Minibinder design against a Cytophagales sorting domain protein

Target sequence: MNTYQDSVKHLLNIEVGIKTLENVKVTLYNMFGQAVLSTITNISNGKVTLKVATLSHGTYQAHIQTADRLVVKRVVKQ

Starting binder sequence: EEEEEEEKELTINGPESALEYVKVQRRKLRRAERAIRRSGGDPELVRQLKKSRRRTLRIAKKYPGVEVEVDNGDIYAYLKKEEEQ

In silico complex, binder last:
């Protein structure tokens, strides 16, 4: 399981497989490549958590930029 | 061999994974382009497509040894080999 949601809090949790506590830039892109969310947050316990209340349901491509790598991941808002 | 090539996760940390990234993005951008054309070629969506292409180039070019070329709007990447001994 690489992503899951908490619909009561409108949170999307993305597992990134990185255990370090560090700031990362996360951007979500829709199917046309438009950035619909961009934020700086922390990796905690190998996850990033995003508030996605304003996003339509559907599939997005997440770019999670760390200091030395970029993680690209398909995520779904249900 | 028409597999679902859209990986759920890809980590780009070097030249080889940058090539993988370009392959994934080329497929997505082709699909987006077709959808835009079928729906009448909305200029704003065309602009977003062009912006996405530039982003793909920028990300791939960060990695040493990666060459990128554009052919009919599609992006291709390969590793530039230095002079062979």
């Amino acid at each position: 399981m690489n992503t899951y949601q908490d619909s009561v809090k409108h949170l999307l949790n993305i597992e990134v497989g990185i255990k370090t506590l560090e700031n990362v830039k996360v951007t979500l892109y829709n199917m046309f490549g438009q950035a619909v969310l961009s934020t700086i947050t922390n990796i905690s316990n190998g996850k990033v958590t995003l508030k996605v209340a304003t996003l339509s349901h559907g599939t997005y491509q997440a770019h999670i930029q760390t200091a030395d790598r970029l993680v690209v991941k398909r995520v779904v808002k249900q | 061999e028409e597999e679902e090539e859209e990986e759920k996760e890809l980590t780009i940390n070097g030249p080889e994974s940058a090539l993988e990234y370009v392959k994934v993005q080329r497929r997505k951008l082709r699909r987006a382009e077709r959808a835009i054309r079928r729906s009448g070629g909305d200029p704003e969506l065309v602009r977003q497509l062009k912006k996405s292409r530039r982003r793909t180039l920028r990300i791939a070019k960060k990695y040493p040894g990666v060459e990128v070329e554009v052919d009919n709007g599609d992006i291709y990447a390969y590793l530039k080999k230095e002079e062979e001994q």

The target is a secretion system C-terminal sorting domain-containing protein from Cytophagales, possibly just one domain of it. The site comprises a strand running from Arg69 to Arg74, nearby strand residues including Tyr29, Gln61 and His63, and a loop from Asn30 to Gln34. The 85-residue binder pairs its first strand with the target's through backbone hydrogen bonds and lays two helices against the rest of the site.

All structures and outcomes here are computed, so every statement about binding is a prediction and not a measurement. Each round alters the parent sequence, the best design up to that point.

Round 1. With p.Thr11Val/p.Ile12Lys/p.Gln25Arg/p.Ala32Leu, the design ranks far lower and has no reliable pose. In the parent, Thr11 rests on target Arg69, Ile12 on target Leu70 and Val72, and Gln25 hydrogen-bonds to target Gln61, while Ala32 only grazes the target loop. Placing lysine against hydrophobic side chains is a plausible cost, but no single change can be blamed.

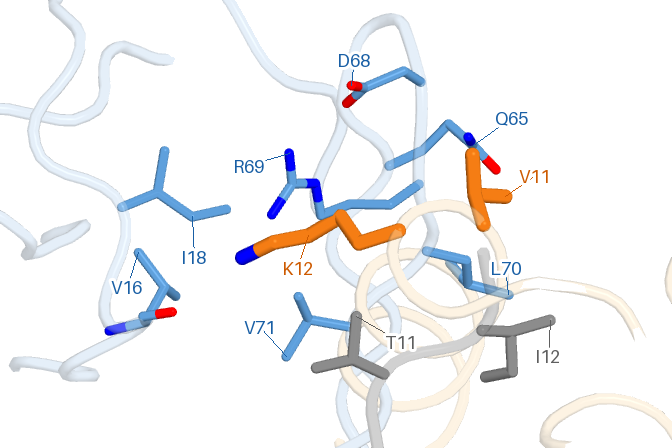
p.Ile12Lys and p.Thr11Val overlaid on the parent pose near target Arg69, Leu70 and Val71, with old side chains gray, new ones orange and target residues blue. Dashes in these pictures mark polar contacts in a single prediction; the text goes by what most predictions agree on, which may be fewer bonds.

Round 2. p.Glu9Met/p.Leu45Phe makes predicted affinity fall steeply, leaving the binder's placement uncertain. Methionine cannot keep the salt bridge from binder Glu9 to target Lys73, and phenylalanine adds bulk where binder Leu45 meets target Phe32. Either could be responsible.

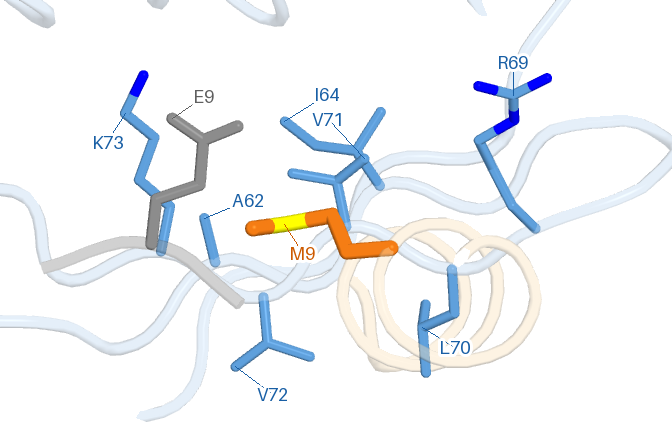
p.Glu9Met overlaid on the parent pose near target Val71, Val72 and Lys73.

Round 3. The modelled interface deteriorates severely with p.Glu9Gln/p.Thr11Ser/p.Ala32Val/p.Lys62Met, and no trustworthy pose emerges. Gln9 keeps the shape of glutamate without the charge that pairs with target Lys73, and Ser11 offers less surface to target Arg69. These look likelier causes than the changes at binder Ala32 and Lys62, which have little or no steady target contact.

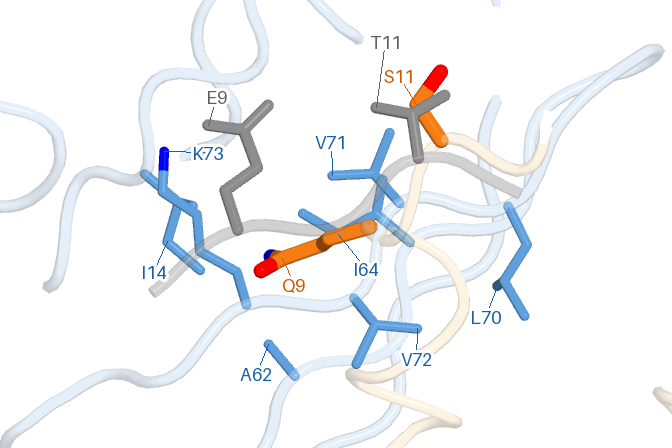
p.Glu9Gln and p.Thr11Ser overlaid on the parent pose near target Leu70, Val71 and Lys73.

Round 4. p.Lys8Arg/p.Asn13Ser/p.Gln25Lys/p.Ser52Asp is predicted to be very damaging. No pose is dependable, so only the old contacts offer clues. Binder Lys8 bonds to target Arg74 through its backbone, which arginine could also do, and Asn13 is peripheral. The other changes put charges on neutral hydrogen-bonding residues: Gln25, the partner of target Gln61, and Ser52, which bonds to the backbone of target Gly33.

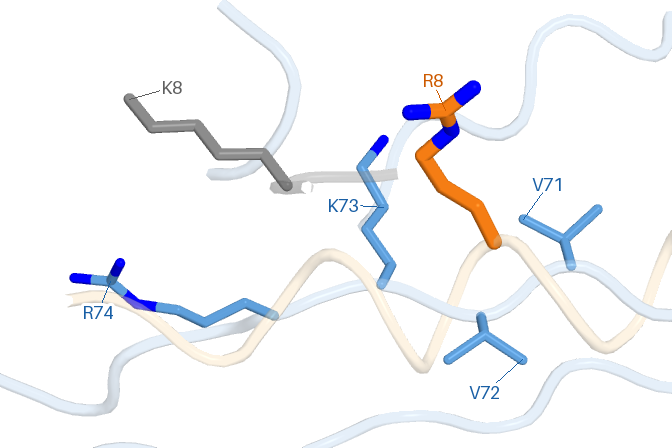
p.Lys8Arg overlaid on the parent pose near target Val72, Lys73 and Arg74.

Round 5. p.Lys8Gln/p.Glu9Val/p.Tyr21Lys/p.Val24Ile ranks far below the parent, without a settled binding mode. It removes both the acid facing target Lys73 and the Tyr21 ring that lies on target His63 and Val72. These losses probably matter more than replacing Lys8, whose contact is through the backbone, or Val24, which only brushes target Gln61.

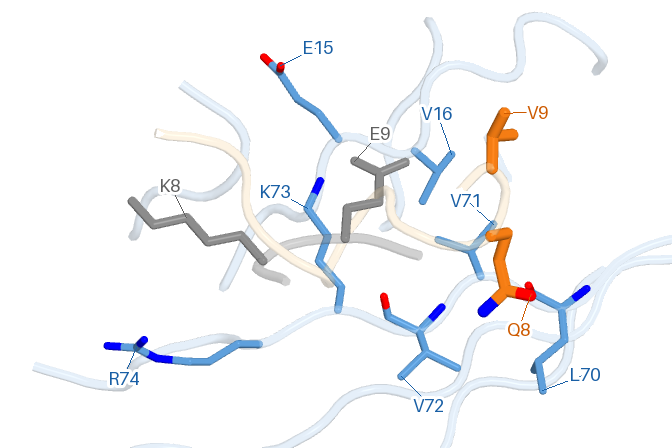
p.Glu9Val and p.Lys8Gln overlaid on the parent pose near target Val71, Lys73 and Arg74.

Round 6. Under p.Gln48Ile, predicted affinity falls sharply and the pose becomes unreliable. Binder Gln48, on the second helix, lies against target Gln34. Isoleucine is branched and nonpolar, but that modest contact does not explain so large a drop.

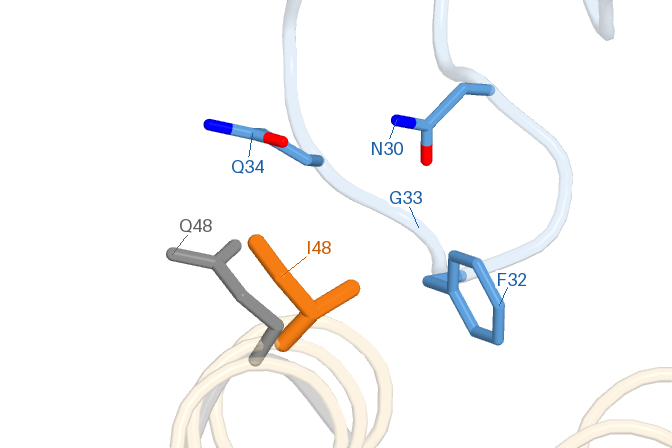
p.Gln48Ile overlaid on the parent pose near target Phe32, Gly33 and Gln34.

Round 7. p.Gln25Lys is predicted to be highly damaging, with no credible pose. The amide of binder Gln25, on the first helix, hydrogen-bonds to target Gln61 and can both donate and accept. Lysine only donates, and it brings positive charge toward an already basic site, which may explain the result. This change could by itself account for round 4.

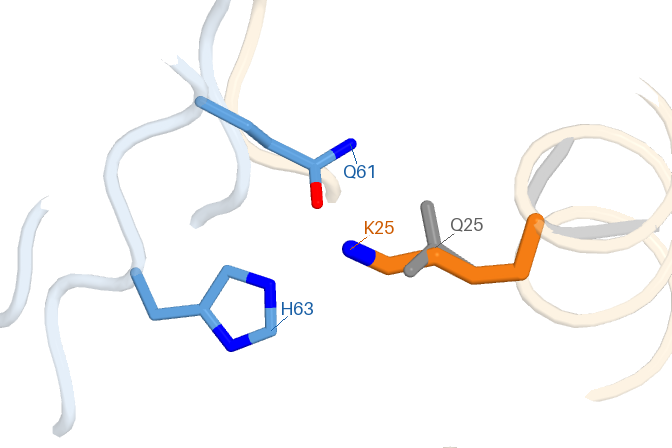
p.Gln25Lys overlaid on the parent pose near target Gln61 and His63.

Round 8. p.Arg55Glu is predicted to be tolerated, ranking about level with the parent sequence, which is retained. Binder Arg55 lies on target Tyr29 and hydrogen-bonds to it and to the target Gly33 backbone, whereas glutamate hardly reaches Tyr29. Binder Tyr21 gains a hydrogen bond to target His63 and contact with Leu70, and binder Leu45 reaches target Gln34. These gains may offset the loss.

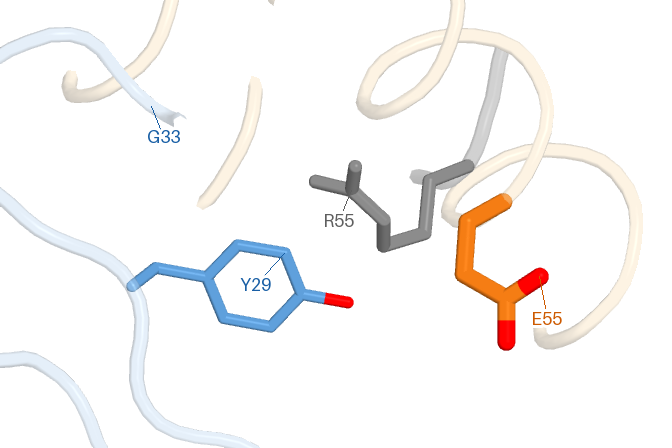
p.Arg55Glu with target Tyr29 and Gly33.

Round 9. With p.Leu10Ile/p.Thr11Val/p.Arg55Ala/p.Lys62Glu, the modelled interface deteriorates badly and the binder cannot be placed with confidence. Lys62 has no steady target contact, and round 8 suggests Arg55 is replaceable. Suspicion falls on the binder strand, where Leu10 pairs with target Val72 and Thr11 meets target Arg69, though neither change is tested alone.

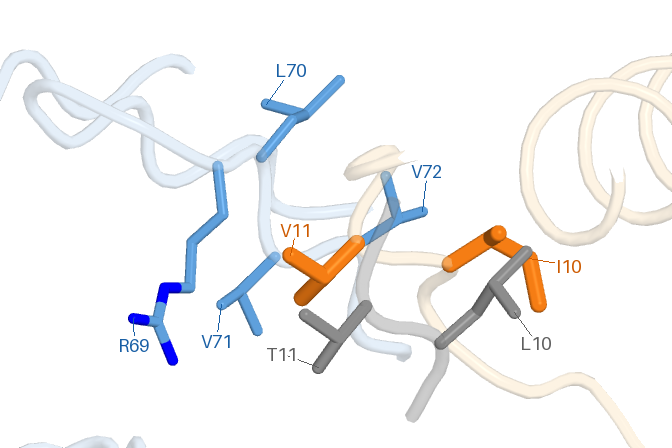
p.Leu10Ile and p.Thr11Val overlaid on the parent pose near target Arg69, Val71 and Val72.

Round 10. Predicted affinity rises with p.Lys8Tyr, which becomes the parent sequence. Binder Lys8 offers only a backbone hydrogen bond with target Arg74. Tyrosine keeps it, packs against target Gln61, Lys73 and Arg74, and hydrogen-bonds to Gln61. Binder Glu5 also gains a salt bridge to target Arg74, while Ser52 loses its bond to target Gly33. The ring likely helps by covering the long stems of the basic side chains while removing a like charge beside them.

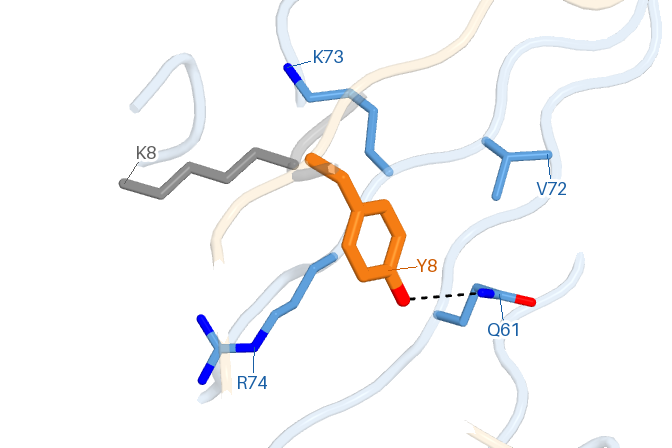
p.Lys8Tyr with target Gln61, Val72, Lys73 and Arg74.

Round 11. p.Glu7Gln/p.Tyr8Trp ranks lower than the new parent. Trp8 covers the same target residues plus Val72, but loses both the hydrogen bond to target Gln61 and the backbone pairing with Arg74. Gln7 gives up the salt bridge from binder Glu7 to target Arg74, and the one from binder Glu5 disappears too. Extra ring surface apparently cannot repay these polar losses, although the two changes are not separated.

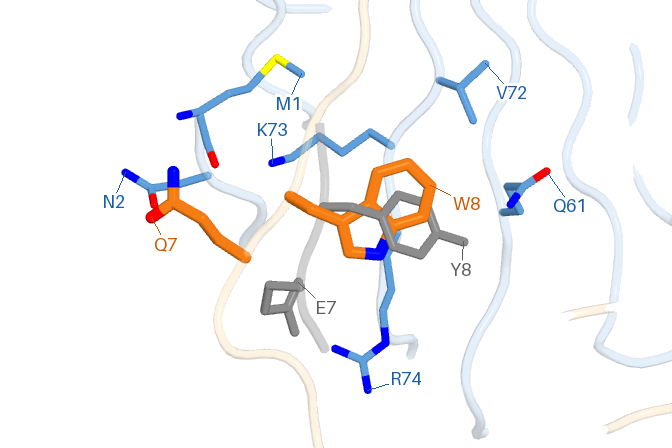
p.Tyr8Trp and p.Glu7Gln with target Met1, Asn2, Gln61, Val72, Lys73 and Arg74.

Round 12. p.Ile12Glu brings a large fall in predicted affinity and no dependable pose. Binder Ile12 pairs with the backbone of target Leu70 and rests its side chain on Leu70 and Val72. A charge is probably costly on this hydrophobic patch, a reading that also fits the lysine in round 1.

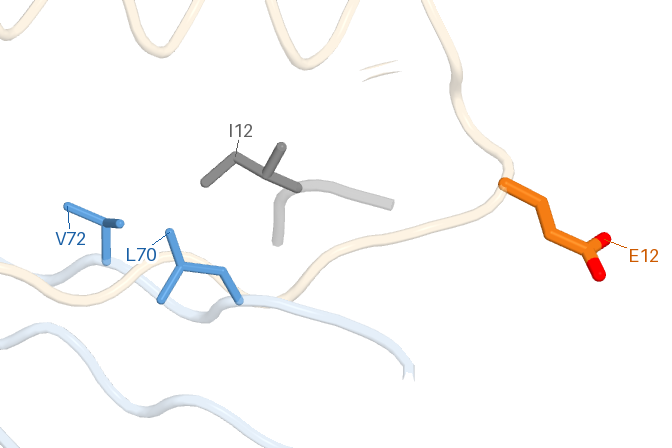
p.Ile12Glu overlaid on the parent pose near target Leu70 and Val72.

Round 13. The design carrying p.Ile36Pro ranks far lower, its placement unresolved. Binder Ile36 sits in the first helix against target Phe32. Proline offers less reach and lacks the backbone hydrogen a helix uses, so it may disturb both the contact and the helix.

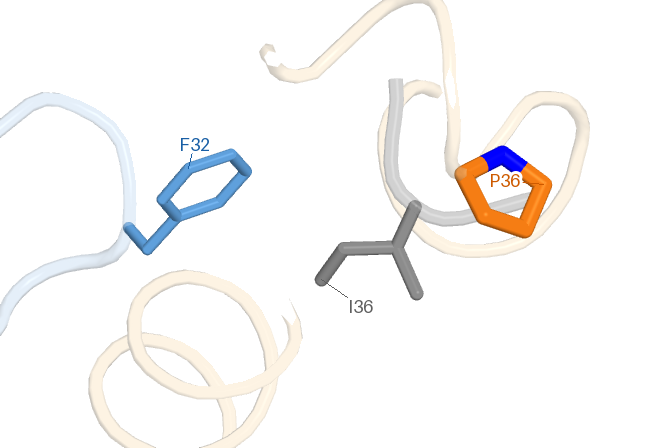
p.Ile36Pro overlaid on the parent pose near target Phe32.

Round 14. p.Leu10Asn/p.Gln25Met/p.Ala35Phe/p.Leu49Lys is predicted to be severely damaging and yields no reliable complex. Asparagine is a poor strand former at a position paired with target Val72, and methionine cannot replace the Gln25 hydrogen bond to target Gln61. Binder Phe35 and Lys49 bring bulk and charge, respectively, near target Phe32. Any of these could contribute.

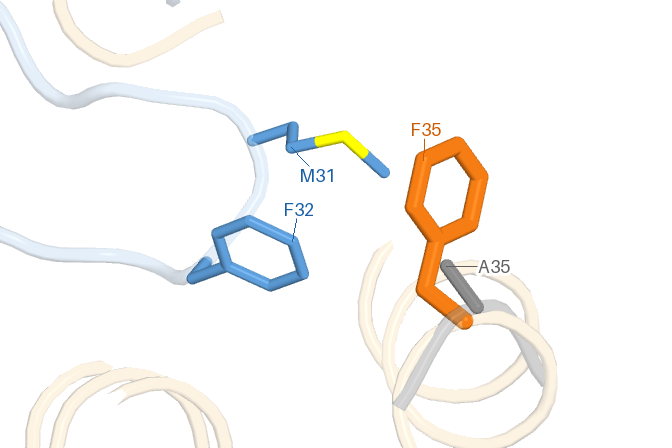
p.Ala35Phe overlaid on the parent pose near target Met31 and Phe32.

Round 15. The modelled interface improves with p.Glu7Asp/p.Lys28Phe, and both changes are carried forward. Asp7 preserves the salt bridge to target Arg74. In the current parent, binder Lys28 touches target Gln61 and hydrogen-bonds to the backbone of Asn30 and Met31; phenylalanine trades those bonds for packing across target Tyr29, Gly33 and Gln61. Elsewhere, binder Ser39 reaches target Phe32 and Leu45 reaches target Gln34, Tyr21 leaves target His63, and Arg55 bonds to target Tyr29 instead of Gly33. The new ring is the likelier source of the gain, but it is not tested alone.

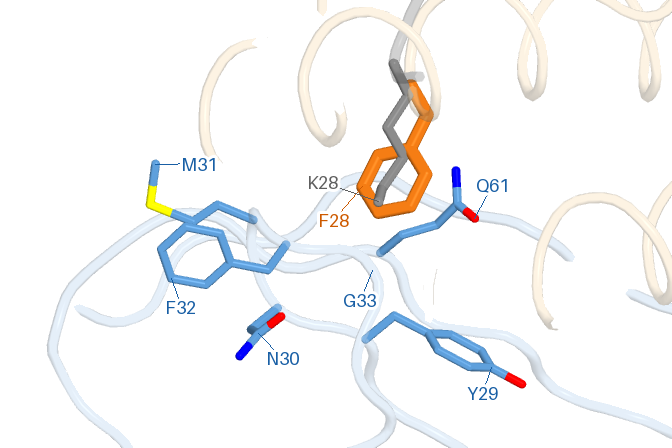
p.Lys28Phe with target Tyr29, Asn30, Met31, Phe32, Gly33 and Gln61.

Round 16. p.Ile12Val leaves predicted affinity essentially unchanged, so the parent keeps Ile12. Valine holds the backbone bond to target Leu70 but no longer packs against Leu70 or Val72. Set beside round 12, this suggests that avoiding charge here matters more than filling the space.

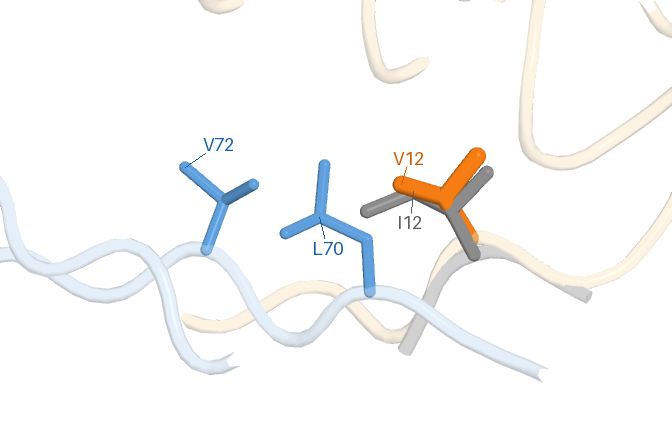
p.Ile12Val with target Leu70 and Val72.

Round 17. p.Gln48Ile/p.Arg54Lys is predicted to be tolerated, with no clear gain, and is not adopted. Binder Ile48 lies on target Gln34 as glutamine does, neither residue at 54 steadily touches the target, and binder Phe28 loses contact with target Tyr29. The contrast with round 6 suggests that the effect of Ile48 depends on the rest of the sequence; the contacts do not show why.

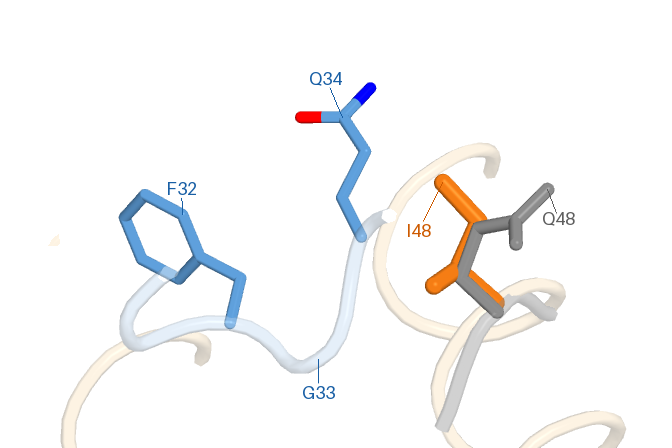
p.Gln48Ile with target Phe32, Gly33 and Gln34.

Round 18. p.Val24Leu/p.Ala35Val/p.Glu44Arg/p.Gln48Ile is predicted to be advantageous and becomes the parent sequence. Binder Val35 extends the contact with target Phe32 to Met31, and Ile48 now meets target Phe32 as well as Gln34. Leu24 only skims the target, and Arg44 makes no steady contact. Binder Phe28 shifts from target Tyr29 to Met31, Tyr21 regains target His63, and Arg55 regains target Gly33, while Ser39 and Leu45 lose the contacts gained in round 15. Better hydrophobic cover of the loop is a plausible reason, though the credit belongs to the set.

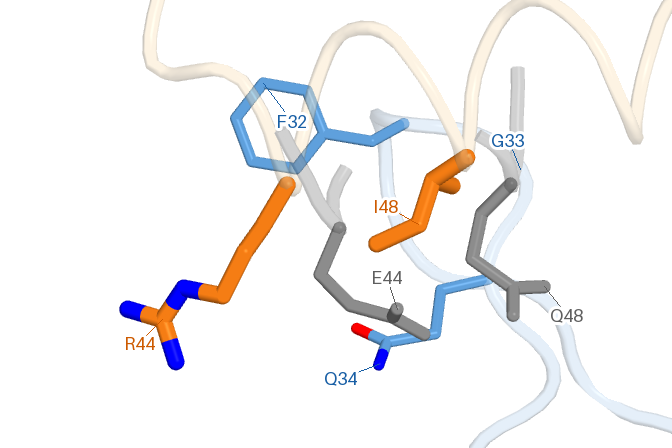
p.Gln48Ile and p.Glu44Arg with target Phe32, Gly33 and Gln34.

Round 19. With p.Leu45Lys, the design ranks far lower and loses its well-defined pose. Binder Leu45 is one of the nonpolar residues surrounding target Phe32, and a charged side chain probably disrupts that cluster.

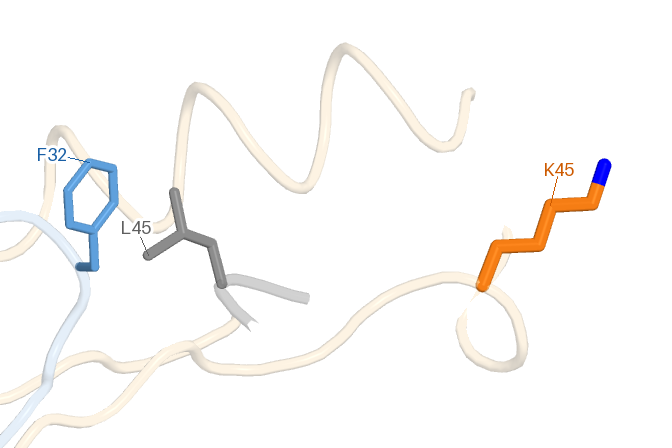
p.Leu45Lys overlaid on the parent pose near target Phe32.

The best design overall comes from round 18 and carries p.Glu7Asp/p.Lys8Tyr/p.Val24Leu/p.Lys28Phe/p.Ala35Val/p.Glu44Arg/p.Gln48Ile. It ranks far higher than the start, with a confidently predicted interface.

Final binder sequence: EEEEEEDYELTINGPESALEYVKLQRRFLRRAERVIRRSGGDPRLVRILKKSRRRTLRIAKKYPGVEVEVDNGDIYAYLKKEEEQ

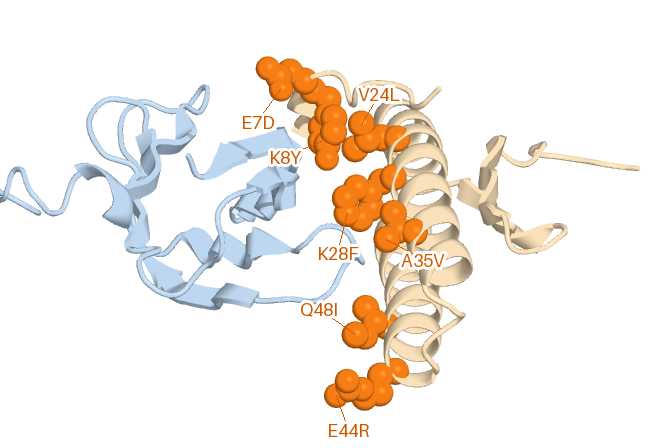
The whole final complex, with the target pale blue, the binder pale orange and side chains that differ from the start as orange spheres.

The predictions favor a binder strand whose positions 8, 10 and 12 pair with the backbone of target Arg74, Val72 and Leu70. Tyrosine suits position 8, and isoleucine or valine suits 12. Acids at 5, 7 and 9 complement target Arg74 and Lys73, although their individual contributions are not isolated.

On the helices, the favored design keeps Tyr21 against target His63 and Val72 and Gln25 bonded to target Gln61, and sets an aromatic ring at 28 beside the target loop. Aliphatic side chains at 35, 36, 45 and, depending on context, 48 enclose target Phe32. Binder position 55 appears more permissive, accepting glutamate in place of arginine. The predictions argue most clearly against charge at binder positions 12 and 45, lysine at 25 and proline at 36.